The target is the SUKH-4 immunity protein from Actinomycetes, or possibly one domain of it.

Target sequence: MSTPPTAFLAEWTRLWEVAQRVAVATEGEPGYAFEPVGLLLEDPARARAWEYDATPVNVTTFASTGGDGVHFSVVDVADHDGATPVVMTVPMAFDNPNHILAESLGEFLALGSRAGYFCLERLAYGWGRQETITRLQAGRPPDDAGEALLLRHLAEEFDIRPWRTVERRLGELDATHRAHVQMRHDA

Starting minibinder sequence: LVDLNLPKEERKEAFKKVVLEWREEGYSLIELWEEFSEEEREQFKEFFPSLVEALPYMRVYRR

A model of the two together, with the target as the first chain:
């Protein structure tokens, strides 16, 4: 039984409503409204955890990139800090699949606001991490005008505040929240 | 792609290594799966059943 924190669920529901409006305008499905920027949304009314071996046991999955099983979840436990940690699960990063990216939906959205969400997977790999941090911190919007407009729409709807120091903030989030992420038994 | 005569734990590690090598070169899991032999697919499924179960829902990234 997935029990996302109430504050997170409210923001997730608001995001879903934005996705519904985009889907009407494009004659598409809400879950795919932001797919061009790497953000496939789960319906908050059907909240559940995904069940990859790597998926933590105490989370609710709200989104994915659509590729290689990469998904984003919020930690169900909300009562020890008031924060709502957001975890990226990268099933192919077998030795370290779970990475804390934010402590709220808004902060998560801000992380991908410049370059989209496809690249976040690369934070889990040694060969791609530093380039990706640079791109998240100072990167340009996507070359595709439609993708750039979708990211701008998200930023306007959620009053996105850019991250100042991506690497340091990710380190702080990990130090603060990693103990709250309950892994399945180690493989 | 993987030496199937390796002991079980070494074989599992060999599969992990191939996956990571292909990801570094920009290939998705679907693309690697298509290159596996039938025997490799059977053993990969035994080691990583949740990944294989998810394959029909995965997409090939273009980067």
């Amino acid at each position: 039984m997935s029990t996302p924190p109430t504050a997170f669920l409210a923001e997730w529901t608001r995001l879903w409503e934005v996705a519904q409006r985009v889907a009407v305008a494009t004659e598409g499905e809400p879950g795919y409204a932001f797919e061009p920027v790497g953000l496939l949304l789960e319906d908050p009314a059907r909240a559940r955890a995904w069940e990859y071996d790597a998926t933590p046991v105490n989370v609710t999955t709200f989104a994915s990139t659509g590729g290689d099983g990469v998904h984003f979840s919020v930690v169900d436990v909300a009562d020890h800090d008031g924060a709502t940690p957001v975890v990226m699960t990268v099933p192919m990063a077998f030795d370290n699949p779970n990475h804390i990216l934010a402590e709220s939906l808004g902060e998560f959205l801000a992380l991908g606001s410049r370059a989209g969400y496809f690249c976040l997977e690369r934070l889990a790999y040694g060969w791609g991490r530093q380039e990706t941090i640079t791109r998240l911190q100072a990167g340009r919007p996507p070359d595709d005008a439609g993708e750039a407009l979708l990211l701008r729409h998200l930023a306007e709807e959620f009053d996105i505040r850019p991250w100042r120091t991506v690497e340091r903030r990710l380190g702080e989030l990990d130090a603060t929240h990693r103990a709250h992420v309950q892994m399945r038994h180690d493989a | 792609l993987v030496d199937l005569n390796l002991p079980k734990e070494e074989r599992k590690e060999a599969f992990k290594k191939v996956v990571l090598e292909w990801r570094e070169e920009g290939y998705s899991l679907i693309e690697l799966w298509e290159e596996f032999s039938e025997e490799e697919r059977e053993q990969f499924k035994e080691f990583f059943p949740s990944l294989v179960e998810a394959l029909p829902y995965m997409r090939v990234y273009r980067r």

All structures here are predicted, and each effect reflects a computed assessment of the interface rather than a measurement.

Q: What does V19W+R23M do to the binder's first helix?

A: The calculation strongly disfavors this mutant. In the baseline, the starting design, V19 rests against target M92 and F94, while R23 forms salt bridges with target D68 and E121. The mutant cannot be placed reliably on the target. Tryptophan may be too bulky and methionine cannot pair with acids, but the two effects are not separated.

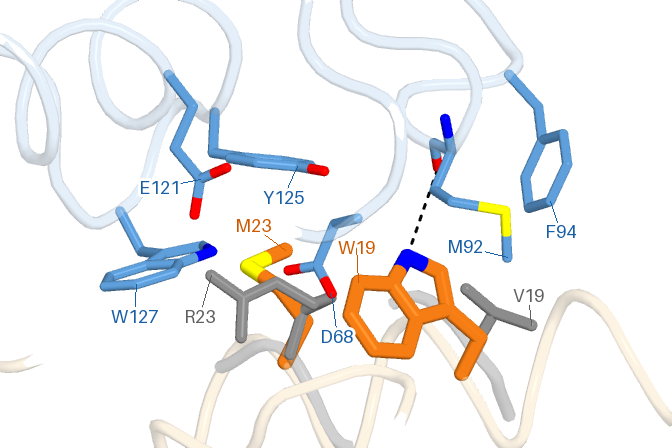
V19W+R23M near target D68, M92, F94 and E121, with old side chains in gray, new ones in orange and target residues in blue. Dashes in these pictures mark polar contacts in a single prediction; the text counts only contacts that most of the models share.

Q: How does M58H+R59M, in the binder's C-terminal loop, fare?

A: Predicted binding is about the same, so the baseline stays. M58 lies against target D68, and H58 adds hydrogen bonding to that residue, including its backbone. R59 has a salt bridge to target E35 and a backbone hydrogen bond to G66, whereas M59 finds no lasting partner. A gain may offset a loss, although the binder also shifts position.

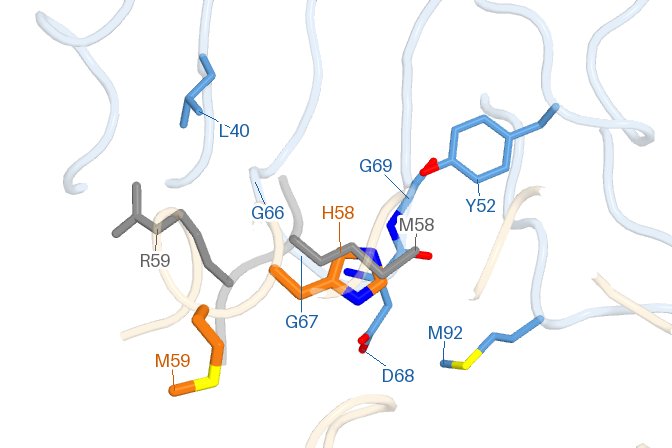
M58H+R59M with target Y52, G66, G67, D68 and M92.

Q: What happens with E24K, a charge reversal in the binder's first helix?

A: The calculation has no real preference, and the mutation is not kept. Both glutamate and lysine lean on target W127. The contact probably depends more on the side chain's carbon stem than on the charge at its tip.

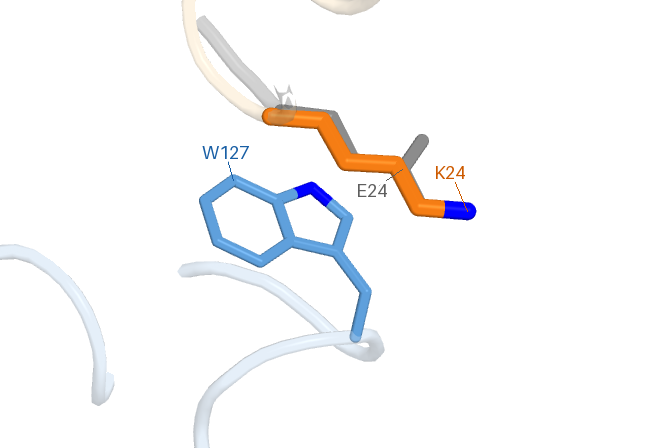
E24K beside target W127.

Q: What about L29N+Y57F, in the binder's second and fourth helices?

A: This mutant is predicted to bind far worse. Baseline L29 hydrogen-bonds to target D68 through its backbone and lies against M92, while Y57 only grazes target G66. No dependable complex emerges for the mutant. Losing leucine's nonpolar contact is a plausible cause, but a role for Y57F cannot be excluded.

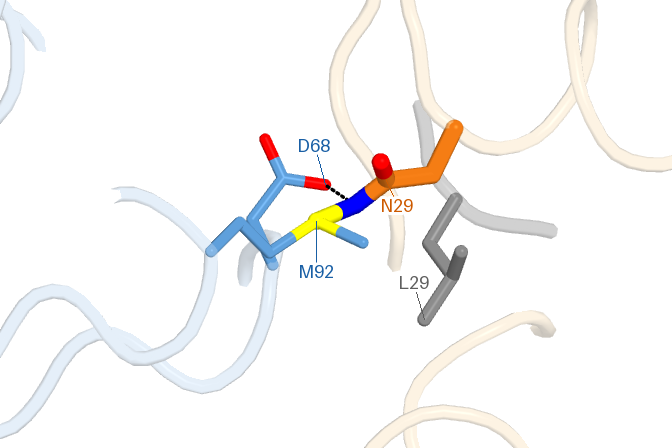
L29N with target D68 and M92.

Q: How does the binder respond to E24L+L29R?

A: The pair is heavily disfavored by the calculation. It alters the residue facing target W127 and the one beside D68 and M92, and the binder's placement becomes uncertain. Arginine might seem a good partner for D68, but the baseline bond there uses the binder's backbone, and the side chain meets a nonpolar methionine. That mismatch may matter, though neither mutation is tested alone.

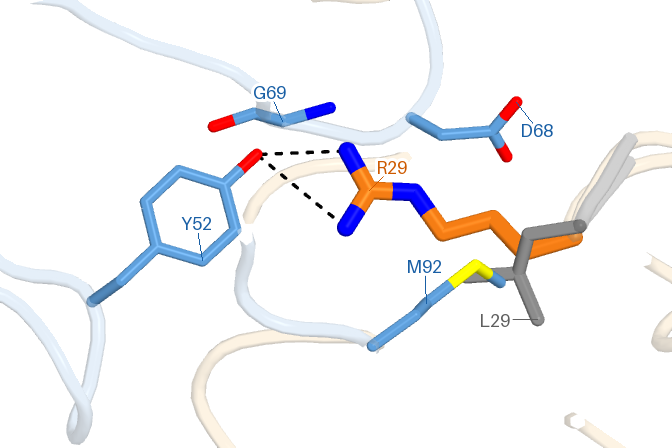
L29R among target Y52, D68, G69 and M92.

Q: What is the effect of E24D, which shortens that binder side chain by one carbon?

A: Predicted binding is worse. D24 still touches target W127, but farther away binder R59 loses its contact and salt bridge with target E35. A shorter stem and aspartate's poorer fit in helices could subtly alter how the binder sits. The contacts do not settle the cause.

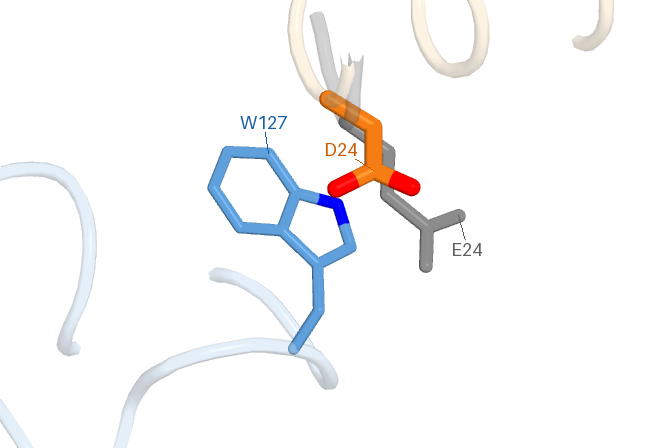
E24D next to target W127.

Q: Where does K16E, earlier in the binder's first helix, lead?

A: It leaves predicted binding essentially unchanged and is set aside. Like lysine, glutamate lies against target F94, though it brings a negative charge close to target D95, and binder L51 loses touch with F94. Neither apparent drawback has a clear cost, which suggests that charge matters little at this position.

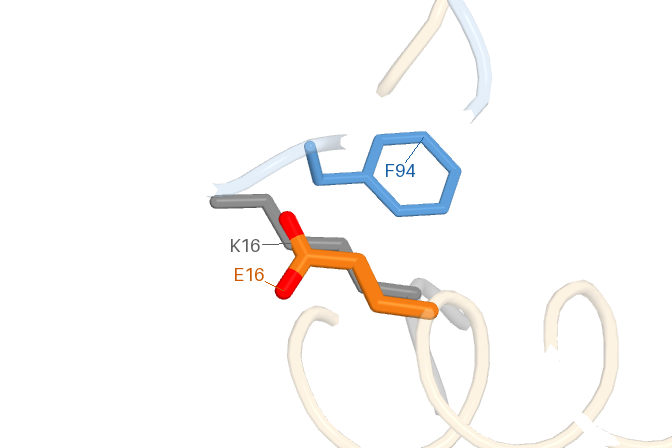
K16E alongside target F94.

Q: What comes of Y61F in the binder's C-terminal loop?

A: The calculation rates it about level with the baseline, which stands. Y61 sits against target G67 and F118, and F61 keeps those contacts while also touching D68. The ring appears to do the work in this setting, with the hydroxyl dispensable.

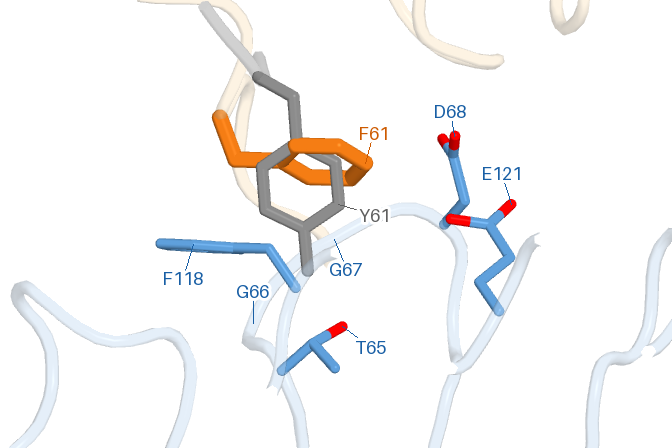
Y61F with target G67, D68, F118 and E121.

Q: How does L51R, in the binder's fourth helix, compare?

A: The mutant is predicted to bind much worse. L51 nestles among target Y52, P91, M92 and F94. Arginine keeps the P91, M92 and F94 contacts and hydrogen-bonds to the backbone of P91, but loses Y52. The new bond probably cannot repay the cost of putting a charge in such a hydrophobic patch.

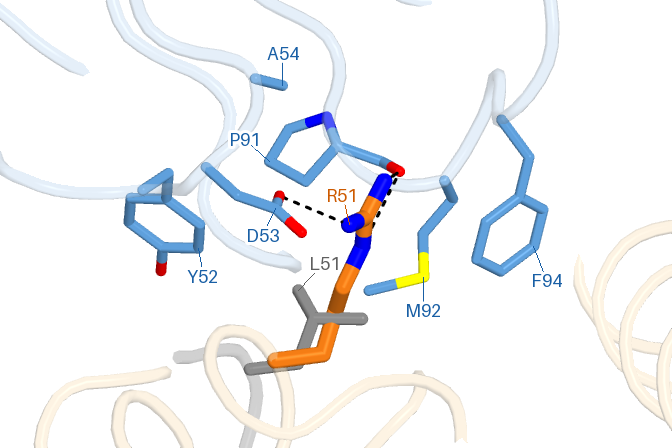
L51R among target Y52, P91, M92 and F94.

Q: And L20F+L51P, in the binder's first and fourth helices?

A: The calculation disfavors it by a wide margin. L20 normally meets target Y125, and L51 occupies the patch around target P91 and F94, but the mutant has no trustworthy bound arrangement. Proline cannot donate a backbone hydrogen bond and may distort the helix, while phenylalanine may crowd Y125. Either could be responsible.

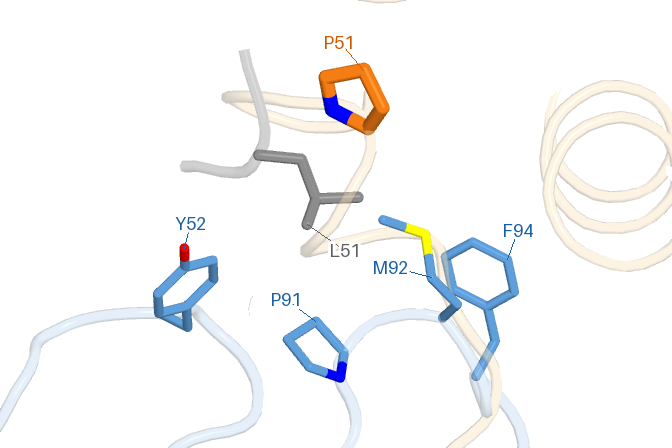
L51P laid onto the earlier design's pose, with target Y52, P91, M92 and F94.

Q: What does R23K do in the binder's first helix?

A: This mutant is predicted to bind better and becomes the baseline. Lysine preserves arginine's salt bridges to target D68 and E121 and also fits closely against D68 and Y125. Its slimmer tip may settle more easily between the acids. The gain comes even though binder L51 loses contact with target F94 and binder R59 lies less snugly against G66.

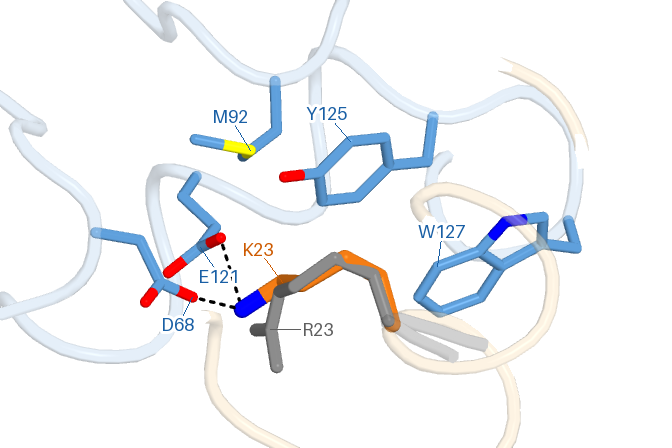
R23K with target D68, M92, E121 and Y125.

Q: With K23 in place, what does E24Q+R63K do?

A: It makes no appreciable difference to the prediction and is not carried forward. Q24 meets target W127 as glutamate does. At the binder's C-terminus, R63 forms a salt bridge with target E147 in this baseline, and K63 keeps it while nestling against that residue. Binder Y61 loses target G67, but both substitutions appear to preserve the useful chemistry.

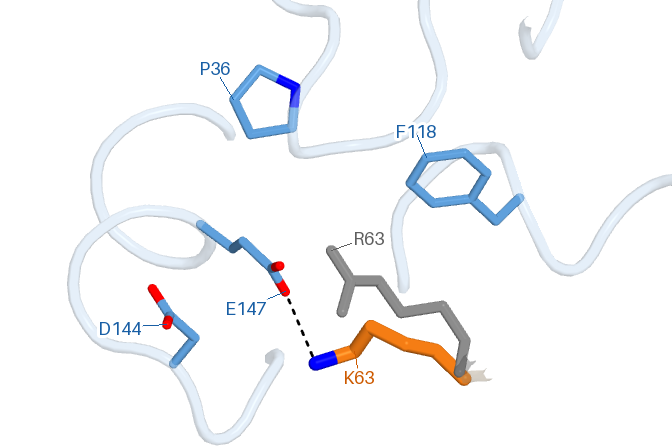
R63K near target P36, F118, D144 and E147.

Q: What is the outcome of L29E+R63I, in the binder's second helix and tail?

A: The calculation disfavors the pair. E29 retains the backbone hydrogen bond to target D68 and the contact with M92, but puts a negative charge near D68. I63 gives up the salt bridge to target E147 and only brushes R122. Binder K23 also loses its close fit against D68. Repulsion and the lost charge pair could both contribute.

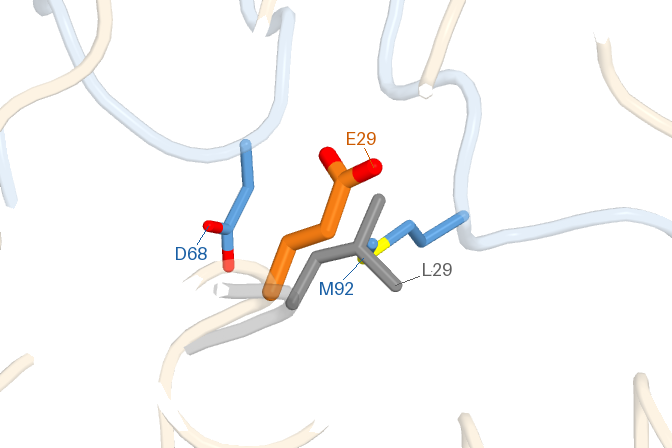
L29E beside target D68 and M92.

Q: How does M58Q do in the binder's C-terminal loop?

A: It is predicted to bind worse. M58 rests on target D68, whereas Q58 just skims Y52. Binder Y61 also loses target F118, although K23 gains M92. Polarity alone is an unlikely explanation, since histidine is tolerated here alongside R59M. Staying in contact with D68, as methionine and histidine do, may be what counts.

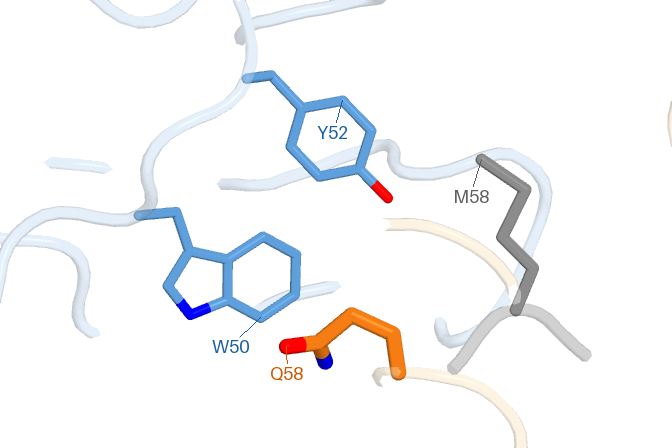
M58Q near target W50 and Y52, with the old binder laid onto the new pose.

Q: What follows from S50M in the binder's fourth helix?

A: Binding is worse in the prediction. In this baseline S50 makes only glancing contact with target Y52 and D53, and methionine settles against Y52. Meanwhile binder K23 trades its close fit against target D68 for M92, and Y61 loses G67. The larger side chain may nudge the binder, so that a local gain costs contacts elsewhere.

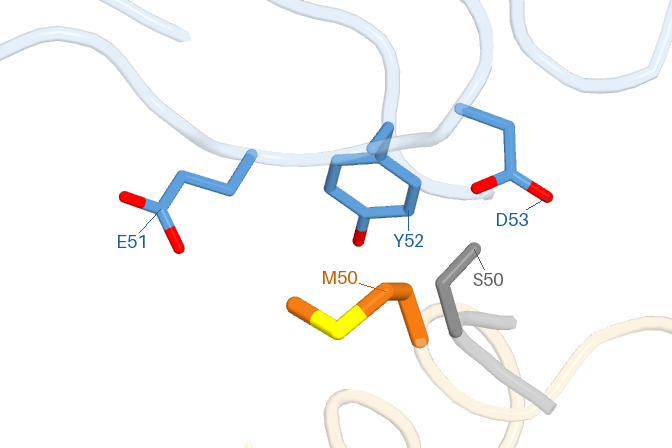
S50M with target E51, Y52 and D53.

Q: What does E24K+A54G do in the binder's first and fourth helices?

A: The calculation favors it, and both mutations join the baseline. K24 keeps the contact with target W127, while G54 hardly reaches target Y52, which alanine rests against. Binder S50 now touches and hydrogen-bonds to target D53, and K23 gains M92. Removing the methyl group may let the helix settle differently. E24K alone is neutral in the earlier R23 background, which hints at A54G, but that mutation is never isolated.

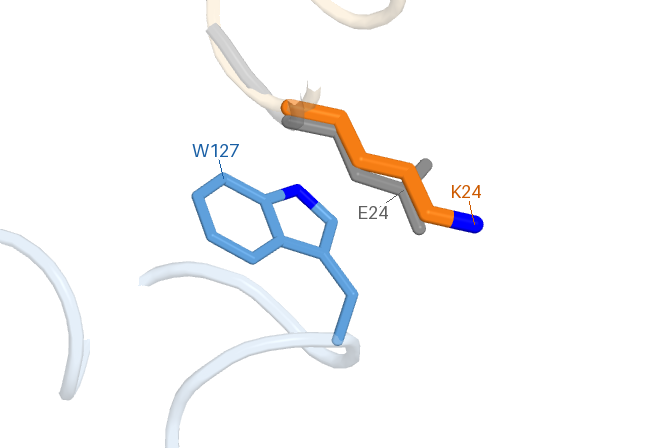
E24K against target W127.

The best design overall carries R23K+E24K+A54G. It is predicted to bind far better than the start, and its interface is modelled with confidence.

Final minibinder sequence: LVDLNLPKEERKEAFKKVVLEWKKEGYSLIELWEEFSEEEREQFKEFFPSLVEGLPYMRVYRR

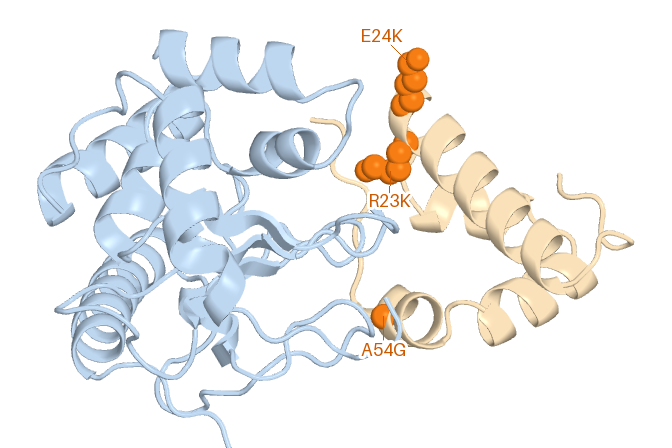
The final complex, with the target in pale blue, the binder in pale orange and side chains that differ from the start as orange spheres.

Q: What does this target want from a binder?

A: The predictions favor nonpolar side chains against target Y52, P91, M92 and F94, supplied by binder V19, L29, F48 and L51, with L20 meeting target Y125. Leucine at 51 has the most direct support. Every replacement at 19, 20 or 29 is disfavored too, though always in the company of another mutation.

The target's acids are matched by positive charges: binder position 23 for D68 and E121, with lysine preferred to arginine, and lysine or arginine at 63 for E147. Binder R59 pairs with target E35, although its loss is tolerated together with M58H.

Binder position 58 appears to need a side chain that stays against target D68, and an aromatic ring at 61 suits target G67 and F118. Small residues at binder positions 50 and 54 are favored near target Y52 and D53. Positions 16 and 24 accept long side chains of either charge against target F94 and W127, respectively.

The predictions argue against arginine at binder position 51, aspartate at 24, methionine at 50 and glutamine at 58. With less certainty, they also discourage proline at 51, polar or charged residues at 29, and removing the positive charge at 23 or 63.